Engineer: The target is a PadR-like family transcriptional regulator from Clostridium: MSIKDFIPMSETAYYILLSLTEERHGYAVMQYVSKLTNERINLGPGTLYGTLSKLEKTDLVMITKQENKRKYYKITEQGEEVLEAEIQRIEELYTNGREVFSNGRK

The starting minibinder is: GVSEELDPEVKEFVEKFIKNGQSQSDKTLRELIKEIGKEHAIEFLQSIIDVLEEALSEEPNEELKKAAEAAKQARDKLINQ

The two are predicted to dock like this:
């Protein structure tokens, strides 16, 4: 699959993938995303594990180990390429939005 | 309620699990399993146990102690199925 098949990402998938640039277990992903977004995004277990499963199945993250009945996850090289592409897409959205909307409104 | 230190989603789960009696705890557990599967449910419960036990090691708290025991019983139930 090409990188373009994975973008645009949902906001949830984006933040989960971003959190996994460091190795984390699922609960730590919940904590990190909540903290990073100042509690705007609070992942429930369904969304968290459903998304982790999908990201693993598509090789954007991998399970690195299992300790104390918890799996640890980390972004793969393919996941890093997708994340970089998504960040570039968001930058374009932001830049064009600011140019057109701010200049056109006040 | 449950400690402000817990993530909001964890806090909500624990409150449902502790405060609703055994029948509702069993229902909550079945709903969790349906949503994320048995393996992930065990993983999630283990994470809750670890967070609660770390908090208890810093300071005794009867509500958190009850929460940890309920989560352990739920985890063990799933392992023994």
């Amino acid at each position: 699959m090409s990188i373009k098949d994975f973008i645009p990402m949902s906001e949830t998938a984006y933040y989960i993938l971003l959190s996994l640039t460091e190795e984390r277990h699922g609960y730590a992903v919940m904590q990190y995303v909540s903290k990073l977004t100042n509690e705007r995004i609070n992942l429930g277990p369904g969304t968290l594990y459903g998304t982790l499963s999908k990201l693993e199945k598509t090789d954007l993250v991998m399970i690195t180990k299992q300790e104390n009945k918890r799996k640890y996850y980390k972004i793969t090289e393919q996941g890093e390429e997708v994340l970089e592409a998504e960040i570039q897409r968001i930058e374009e959205l932001y830049t064009n939005g600011r140019e057109v909307f701010s200049n056109g409104r006040k | 309620g449950v400690s402000e230190e817990l993530d909001p989603e964890v806090k909500e789960f624990v409150e449902k699990f502790i405060k609703n009696g055994q029948s509702q705890s069993d229902k909550t557990l079945r709903e969790l399993i349906k949503e994320i599967g048995k393996e992930h449910a065990i993983e999630f419960l283990q994470s809750i146990i670890d967070v609660l036990e770390e908090a208890l090691s810093e300071e005794p708290n009867e509500e958190l102690k009850k929460a940890a025991e309920a989560a352990k019983q739920a985890r063990d139930k799933l392992i023994n199925q």

Analyst: All structures and binding effects here are computed, not measured, and may be mistaken.

Engineer: In the binder's helix 3, Glu39 salt-bridges target Lys71 and His40 touches target Tyr49. Does binding survive p.Glu39Asp with p.His40Asp?

Analyst: No, predicted binding weakens sharply, with no reliable pose to explain why. The starting design remains the incumbent.

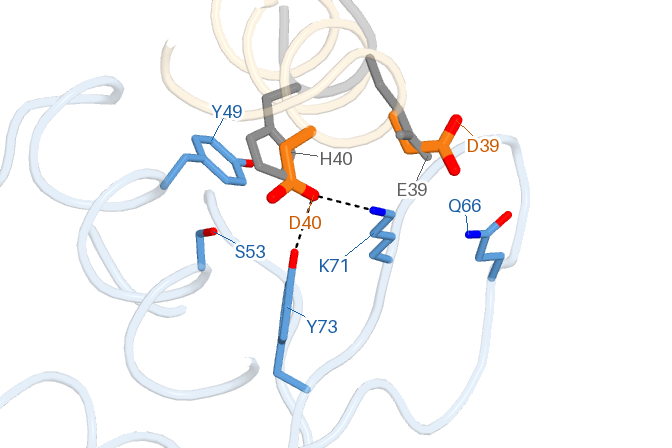
Binder p.Glu39Asp and p.His40Asp near target Tyr49 and Lys71, with old side chains gray, new ones orange and target residues blue. In every panel, a dashed line is a polar contact in that particular model; only those that persist from model to model count as bonds in the text.

Engineer: Would p.His40Asn with p.Glu43Asp make the binder better? Both old residues touch target Tyr49, and Glu43 also meets target Arg70.

Analyst: Probably, yes, and both carry forward. Asn40 stays against Tyr49. Asp43 hydrogen-bonds to Tyr49 and the target's Lys71 backbone, while binder Phe44 gains a backbone bond to Tyr49. Shorter side chains may let the helix settle closer.

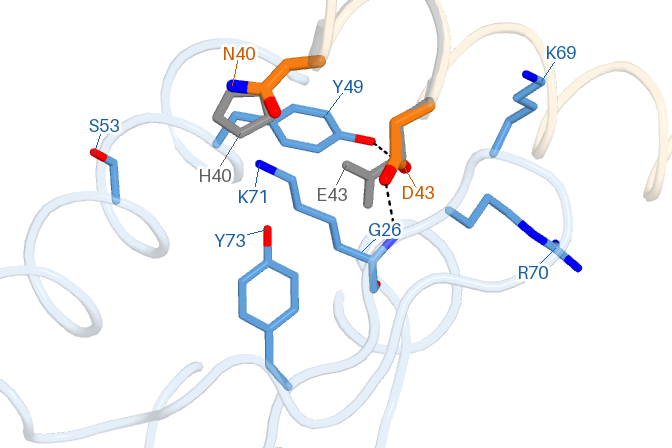
p.His40Asn and p.Glu43Asp near target Tyr49, Arg70 and Lys71.

Engineer: Besides Asp43's bonds, the binder's helix 1 has Glu9 against target Asn42 and Leu43. What happens with p.Glu9Lys and p.Asp43Leu?

Analyst: Predicted binding drops steeply, and no trustworthy pose emerges. Leucine cannot make aspartate's side-chain hydrogen bonds, though the charge reversal could also matter.

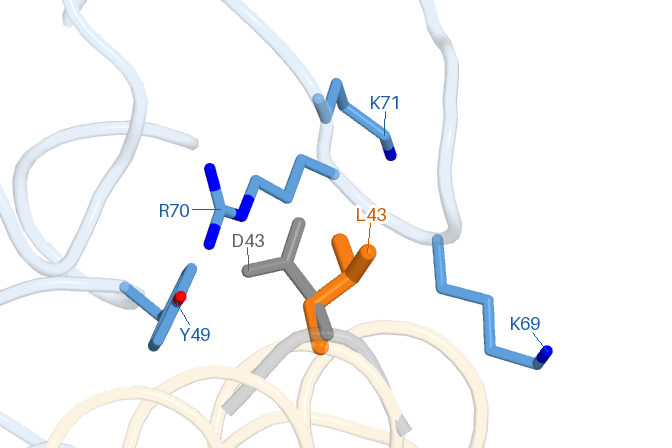
p.Asp43Leu near target Tyr49, Arg70 and Lys71.

Engineer: Binder loop residue Asp7 touches target Gln31, Glu39 pairs with target Lys71, and Asn40 meets target Tyr49. Do p.Asp7Glu, p.Glu39Gln and p.Asn40Val together hurt or help?

Analyst: They hurt badly in the prediction. Glutamine cannot form the salt bridge, but without a dependable pose the cause stays open.

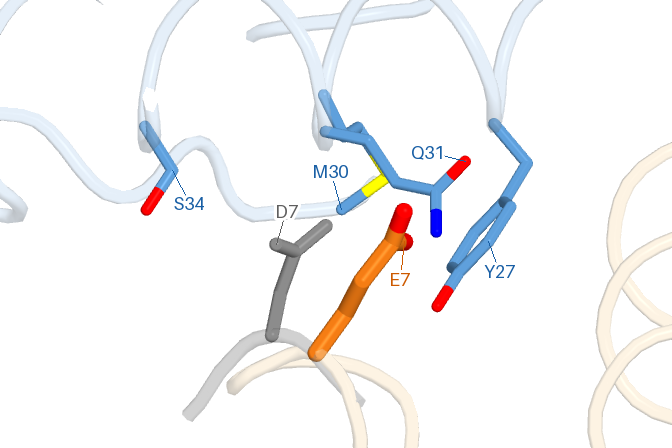
p.Asp7Glu, laid onto the earlier design's pose, near target Tyr27 and Gln31.

Engineer: Could p.Glu5Val with p.Asp7Val give a tighter hold? In that binder loop, Glu5 has no steady contact and Asp7 touches target Gln31.

Analyst: Yes, the modelled hold is tighter, making this the incumbent. Val7 lies against target Tyr27, Met30 and Gln31, its backbone hydrogen-bonding to Tyr27, which Val5 only grazes. The aromatic ring and methionine plausibly suit nonpolar neighbors.

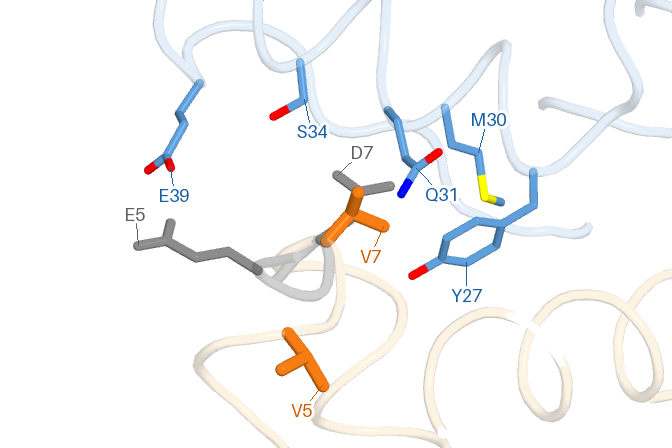
p.Glu5Val and p.Asp7Val near target Tyr27, Met30 and Gln31.

Engineer: Binder Asp50, in helix 3, salt-bridges target Arg70, and Ile79, in helix 4, touches target Lys69. Is the p.Asp50Ile, p.Ile79Glu variant tighter or looser than the incumbent?

Analyst: Tighter, by prediction, so both stay. Ile50 rests on Arg70, perhaps using its hydrocarbon stem, and Glu79 salt-bridges Lys69. Binder Arg75 also reaches Lys69, and binder Gln46 hydrogen-bonds to target Asn68. Either substitution could be responsible.

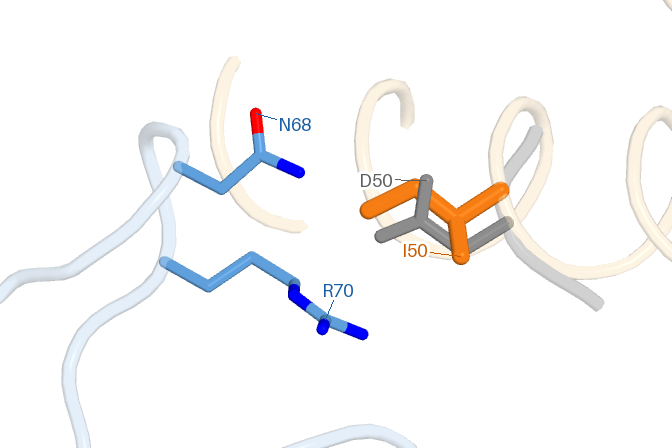
p.Asp50Ile near target Asn68 and Arg70.

Engineer: Does binding survive p.Asn40Val with p.Ile50Asn intact? The old residues sit against target Tyr49 and Arg70, respectively.

Analyst: No, it is predicted to weaken greatly. Val40 still touches Tyr49, but Asn50 hardly reaches Arg70, and binder Phe44 and Gln46 lose their hydrogen bonds. Helix 3 may sit less snugly.

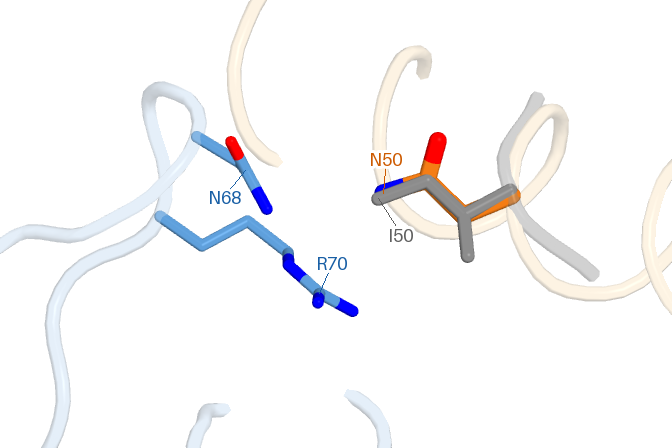
p.Ile50Asn near target Asn68 and Arg70.

Engineer: Would p.Glu9Lys with p.Gln46Ser improve the binder? Glu9 lines the target's Asn42–Gly44 loop, while Gln46 bonds to target Asn68 and touches Lys69 and Arg70.

Analyst: Probably not; it looks worse. Lys9 keeps the loop contacts, whereas Ser46 retains only Lys69. Serine is likely too short, though lysine's charge may contribute.

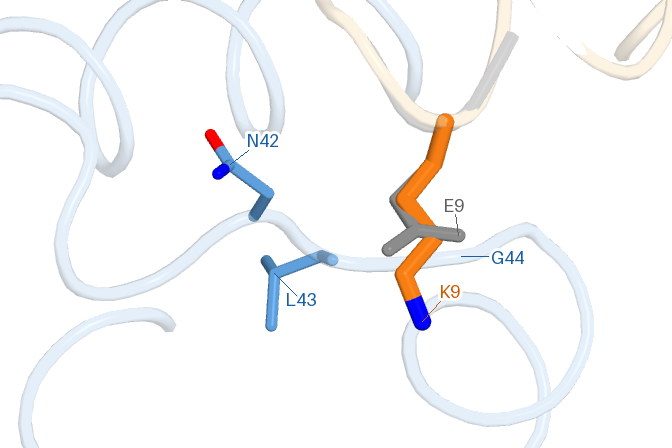
p.Glu9Lys near target Asn42, Leu43 and Gly44.

Engineer: Binder Val10 touches target Tyr27 and Met30, while binder Ile18 and Ile33 lack steady target contacts. What happens with p.Val10Ala, p.Ile18Met and p.Ile33Val?

Analyst: Predicted binding increases, and all three join the incumbent. Ala10 keeps only Tyr27, which binder Phe44 now reaches too. The smaller residue may make room, but Met18 and Val33, still off the interface, could act through the fold.

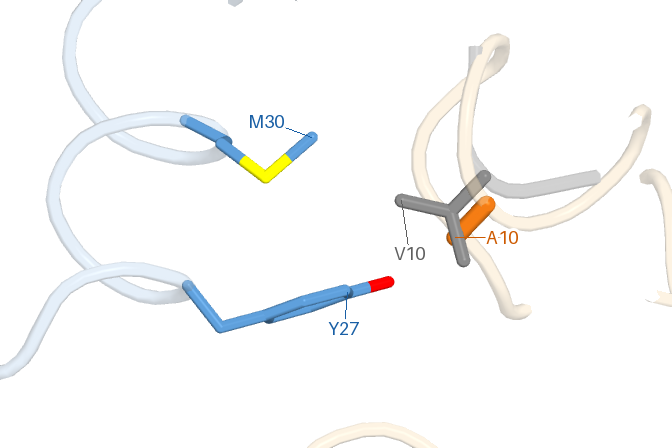
p.Val10Ala near target Tyr27 and Met30.

Engineer: Do p.Val7Gln, p.Glu9Val and p.Asp43Phe together hurt or help? Val7 covers the target's Tyr27 patch, Glu9 touches its Leu43 and Gly44, and Asp43 bonds to its Tyr49 and Lys71.

Analyst: They hurt severely in the model. Gln7 adds a hydrogen bond to target Ser34, and Val9 shifts toward target Pro45. Phe43 spreads over the target's Gln66 and Lys69–Lys71 but loses aspartate's bonds, and those from binder Phe44 and Gln46 vanish too. That loss probably outweighs the added contact.

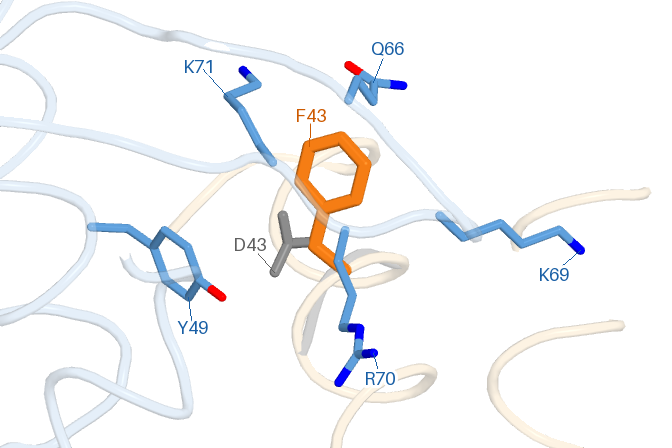
p.Asp43Phe near target Tyr49, Gln66 and Lys71.

Engineer: Could p.Ala10Asn with p.Ile50Glu tighten the hold? Ala10 meets target Tyr27, and Ile50 meets target Arg70.

Analyst: No, the predicted hold is far looser. Asn10 still touches Tyr27. Glu50 salt-bridges Arg70 and bonds to target Asn68, while binder Gln46 loses that partner. Polar groups at either position may cost more in shed water than they recover.

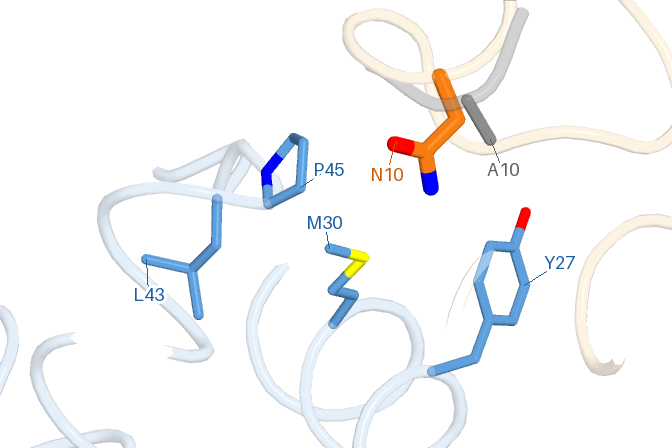
p.Ala10Asn near target Tyr27 and Met30.

Engineer: Binder Ser47, in helix 3, touches target Tyr27, and Glu79 pairs with target Lys69. Is the p.Ser47Glu, p.Glu79Asn variant tighter or looser?

Analyst: Much looser, as computed. Glu47 bonds to target His25 and salt-bridges target Arg70, but binder Asp43 loses its Tyr49 bond and Arg70 contact, despite gaining a salt bridge to target Lys71. Asn79 disengages. The longer residue at 47 may disturb its neighbors.

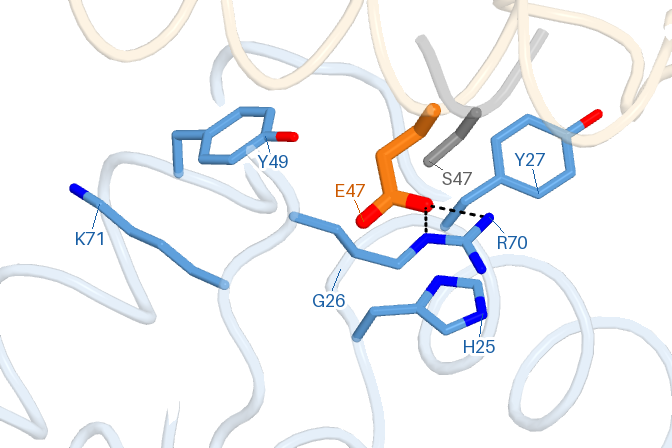
p.Ser47Glu near target His25, Tyr27 and Arg70.

Engineer: Does binding survive p.Val7Pro with p.Asp43Glu? Val7's backbone bonds to target Tyr27, and Asp43 to target Tyr49 and the Lys71 backbone.

Analyst: Not intact; it weakens in the prediction. Pro7 keeps the packing but not the bond, perhaps because proline lacks a backbone NH. Glu43 holds Tyr49 but loses the Lys71 backbone bond, and binder Glu39's salt bridge goes. Length seems to matter at 43.

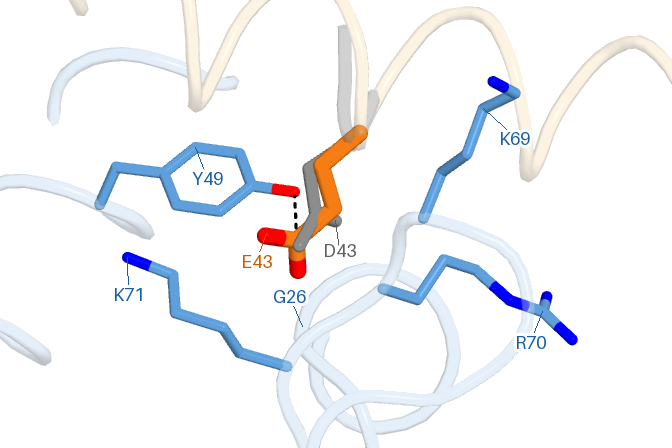
p.Asp43Glu near target Tyr49, Arg70 and Lys71.

Engineer: Would p.Gln46Trp with p.Ser47Gln make the binder better? Gln46 engages the target's Asn68–Arg70 stretch, and Ser47 its Tyr27.

Analyst: Probably not; it looks far worse. Gln47 bonds to target His25, but Trp46 only brushes target Lys69, against which binder Ile42 and Glu79 no longer pack. Asp43 also loses its bond to the target backbone. Added bulk may push the surfaces apart.

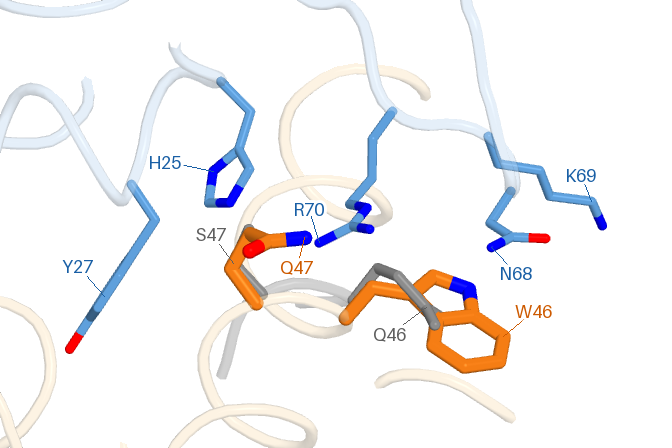
p.Gln46Trp and p.Ser47Gln near target His25, Asn68 and Lys69.

Engineer: Binder Ile36, in helix 2, rests on target Pro45 and Tyr49, while Ala71, in helix 4, has no steady contact. What happens with p.Ile36Val and p.Ala71Leu?

Analyst: Predicted binding increases, and both carry forward. Val36 keeps the same partners, Leu71 stays off the target, and binder Glu9 regains target Asn42. These contacts hardly explain the gain.

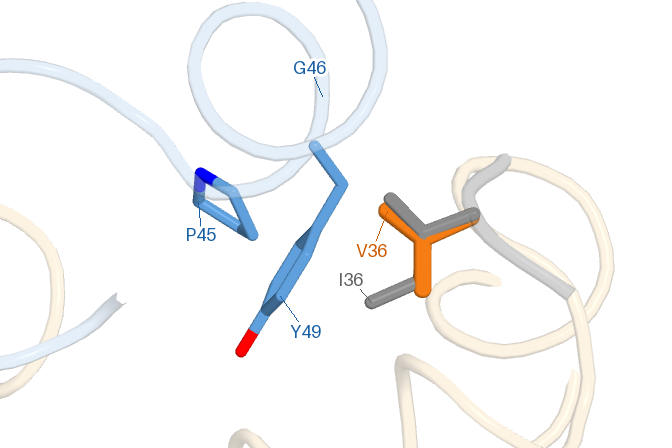
p.Ile36Val near target Pro45 and Tyr49.

Engineer: Do p.Glu9Phe, p.Glu35His and p.Arg75Lys together hurt or help? The old residues touch the target's Asn42–Gly44 loop, Gly46 and Lys69, respectively.

Analyst: They are predicted to hurt. Phe9 adds target Pro45, but His35 and Lys75 lose steady contact, and binder Gln46 loses its hydrogen bond. Those losses may exceed the ring's contribution.

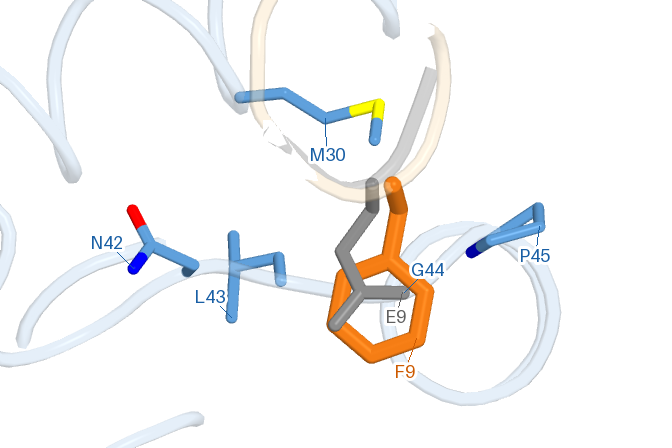
p.Glu9Phe near target Asn42, Gly44 and Pro45.

Engineer: Could p.Leu32Asn with p.Asn40Leu give a tighter hold? Binder Leu32 lies on target Pro45, and Asn40 on target Tyr49.

Analyst: No, the expected hold is looser. Polar Asn32 scarcely touches the proline. Leu40 meets Tyr49, but binder Asp43 and Phe44 stop packing there and Phe44's bond disappears. Val40 came with similar losses, suggesting asparagine supports this arrangement.

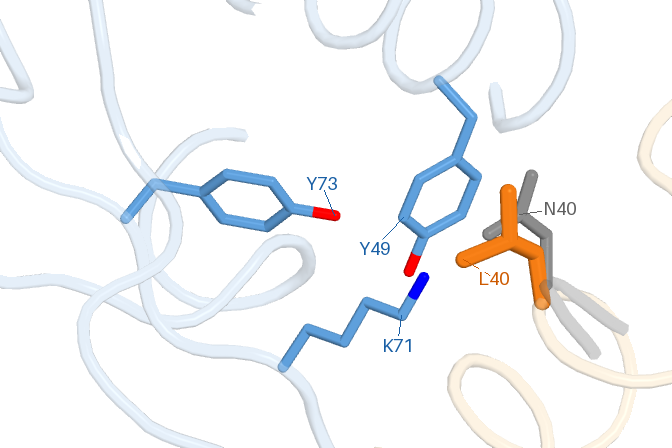
p.Asn40Leu near target Tyr49 and Lys71.

Engineer: Is the p.Glu9Met, p.Glu79Gln variant tighter or looser? Glu9 lines the target's Asn42–Gly44 loop, and Glu79 salt-bridges its Lys69.

Analyst: Neither; predicted affinity roughly matches the incumbent, which stays. Met9 keeps the loop contacts, and Gln79 hydrogen-bonds to Lys69. Neither charge appears essential.

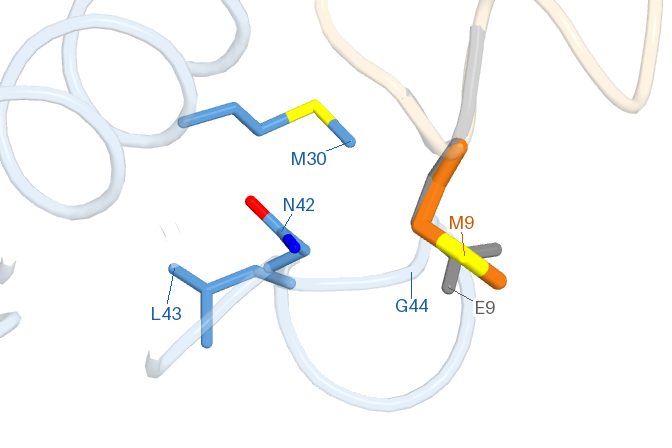
p.Glu9Met near target Asn42, Leu43 and Gly44.

Engineer: Which design is best overall?

Analyst: The one that gained p.Ile36Val and p.Ala71Leu, predicted to bind far better than the start, with a confidently modelled interface: GVSEVLVPEAKEFVEKFMKNGQSQSDKTLRELVKEVGKENAIDFLQSIIIVLEEALSEEPNEELKKAAEALKQARDKLENQ

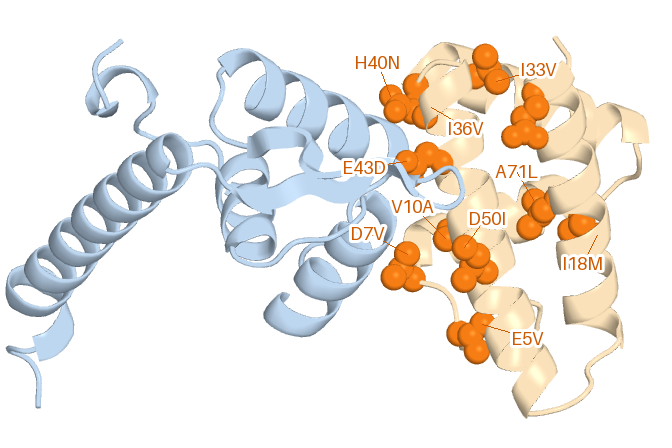
The final complex, with the target pale blue, the binder pale orange and side chains that differ from the start as orange spheres.

Engineer: What does this target want from a binder?

Analyst: The predictions favor short polar residues, binder Asn40 and Asp43, around target Tyr49, with Phe44 alongside. They favor nonpolar Val7 and Ala10 at target Tyr27, Leu32 and Val36 at target Pro45, and Ile50 on target Arg70. Binder Glu39 pairs with target Lys71, Gln46 bonds to target Asn68, and glutamate or glutamine at 79 reaches target Lys69.

They disfavor hydrophobic residues at binder positions 40 and 43, large ones at 47, polar ones at 50, and serine or tryptophan at 46. Substitutions always came in groups, so these preferences are inferences, but new contacts repeatedly fail to pay when helix 3 loses its existing hydrogen bonds.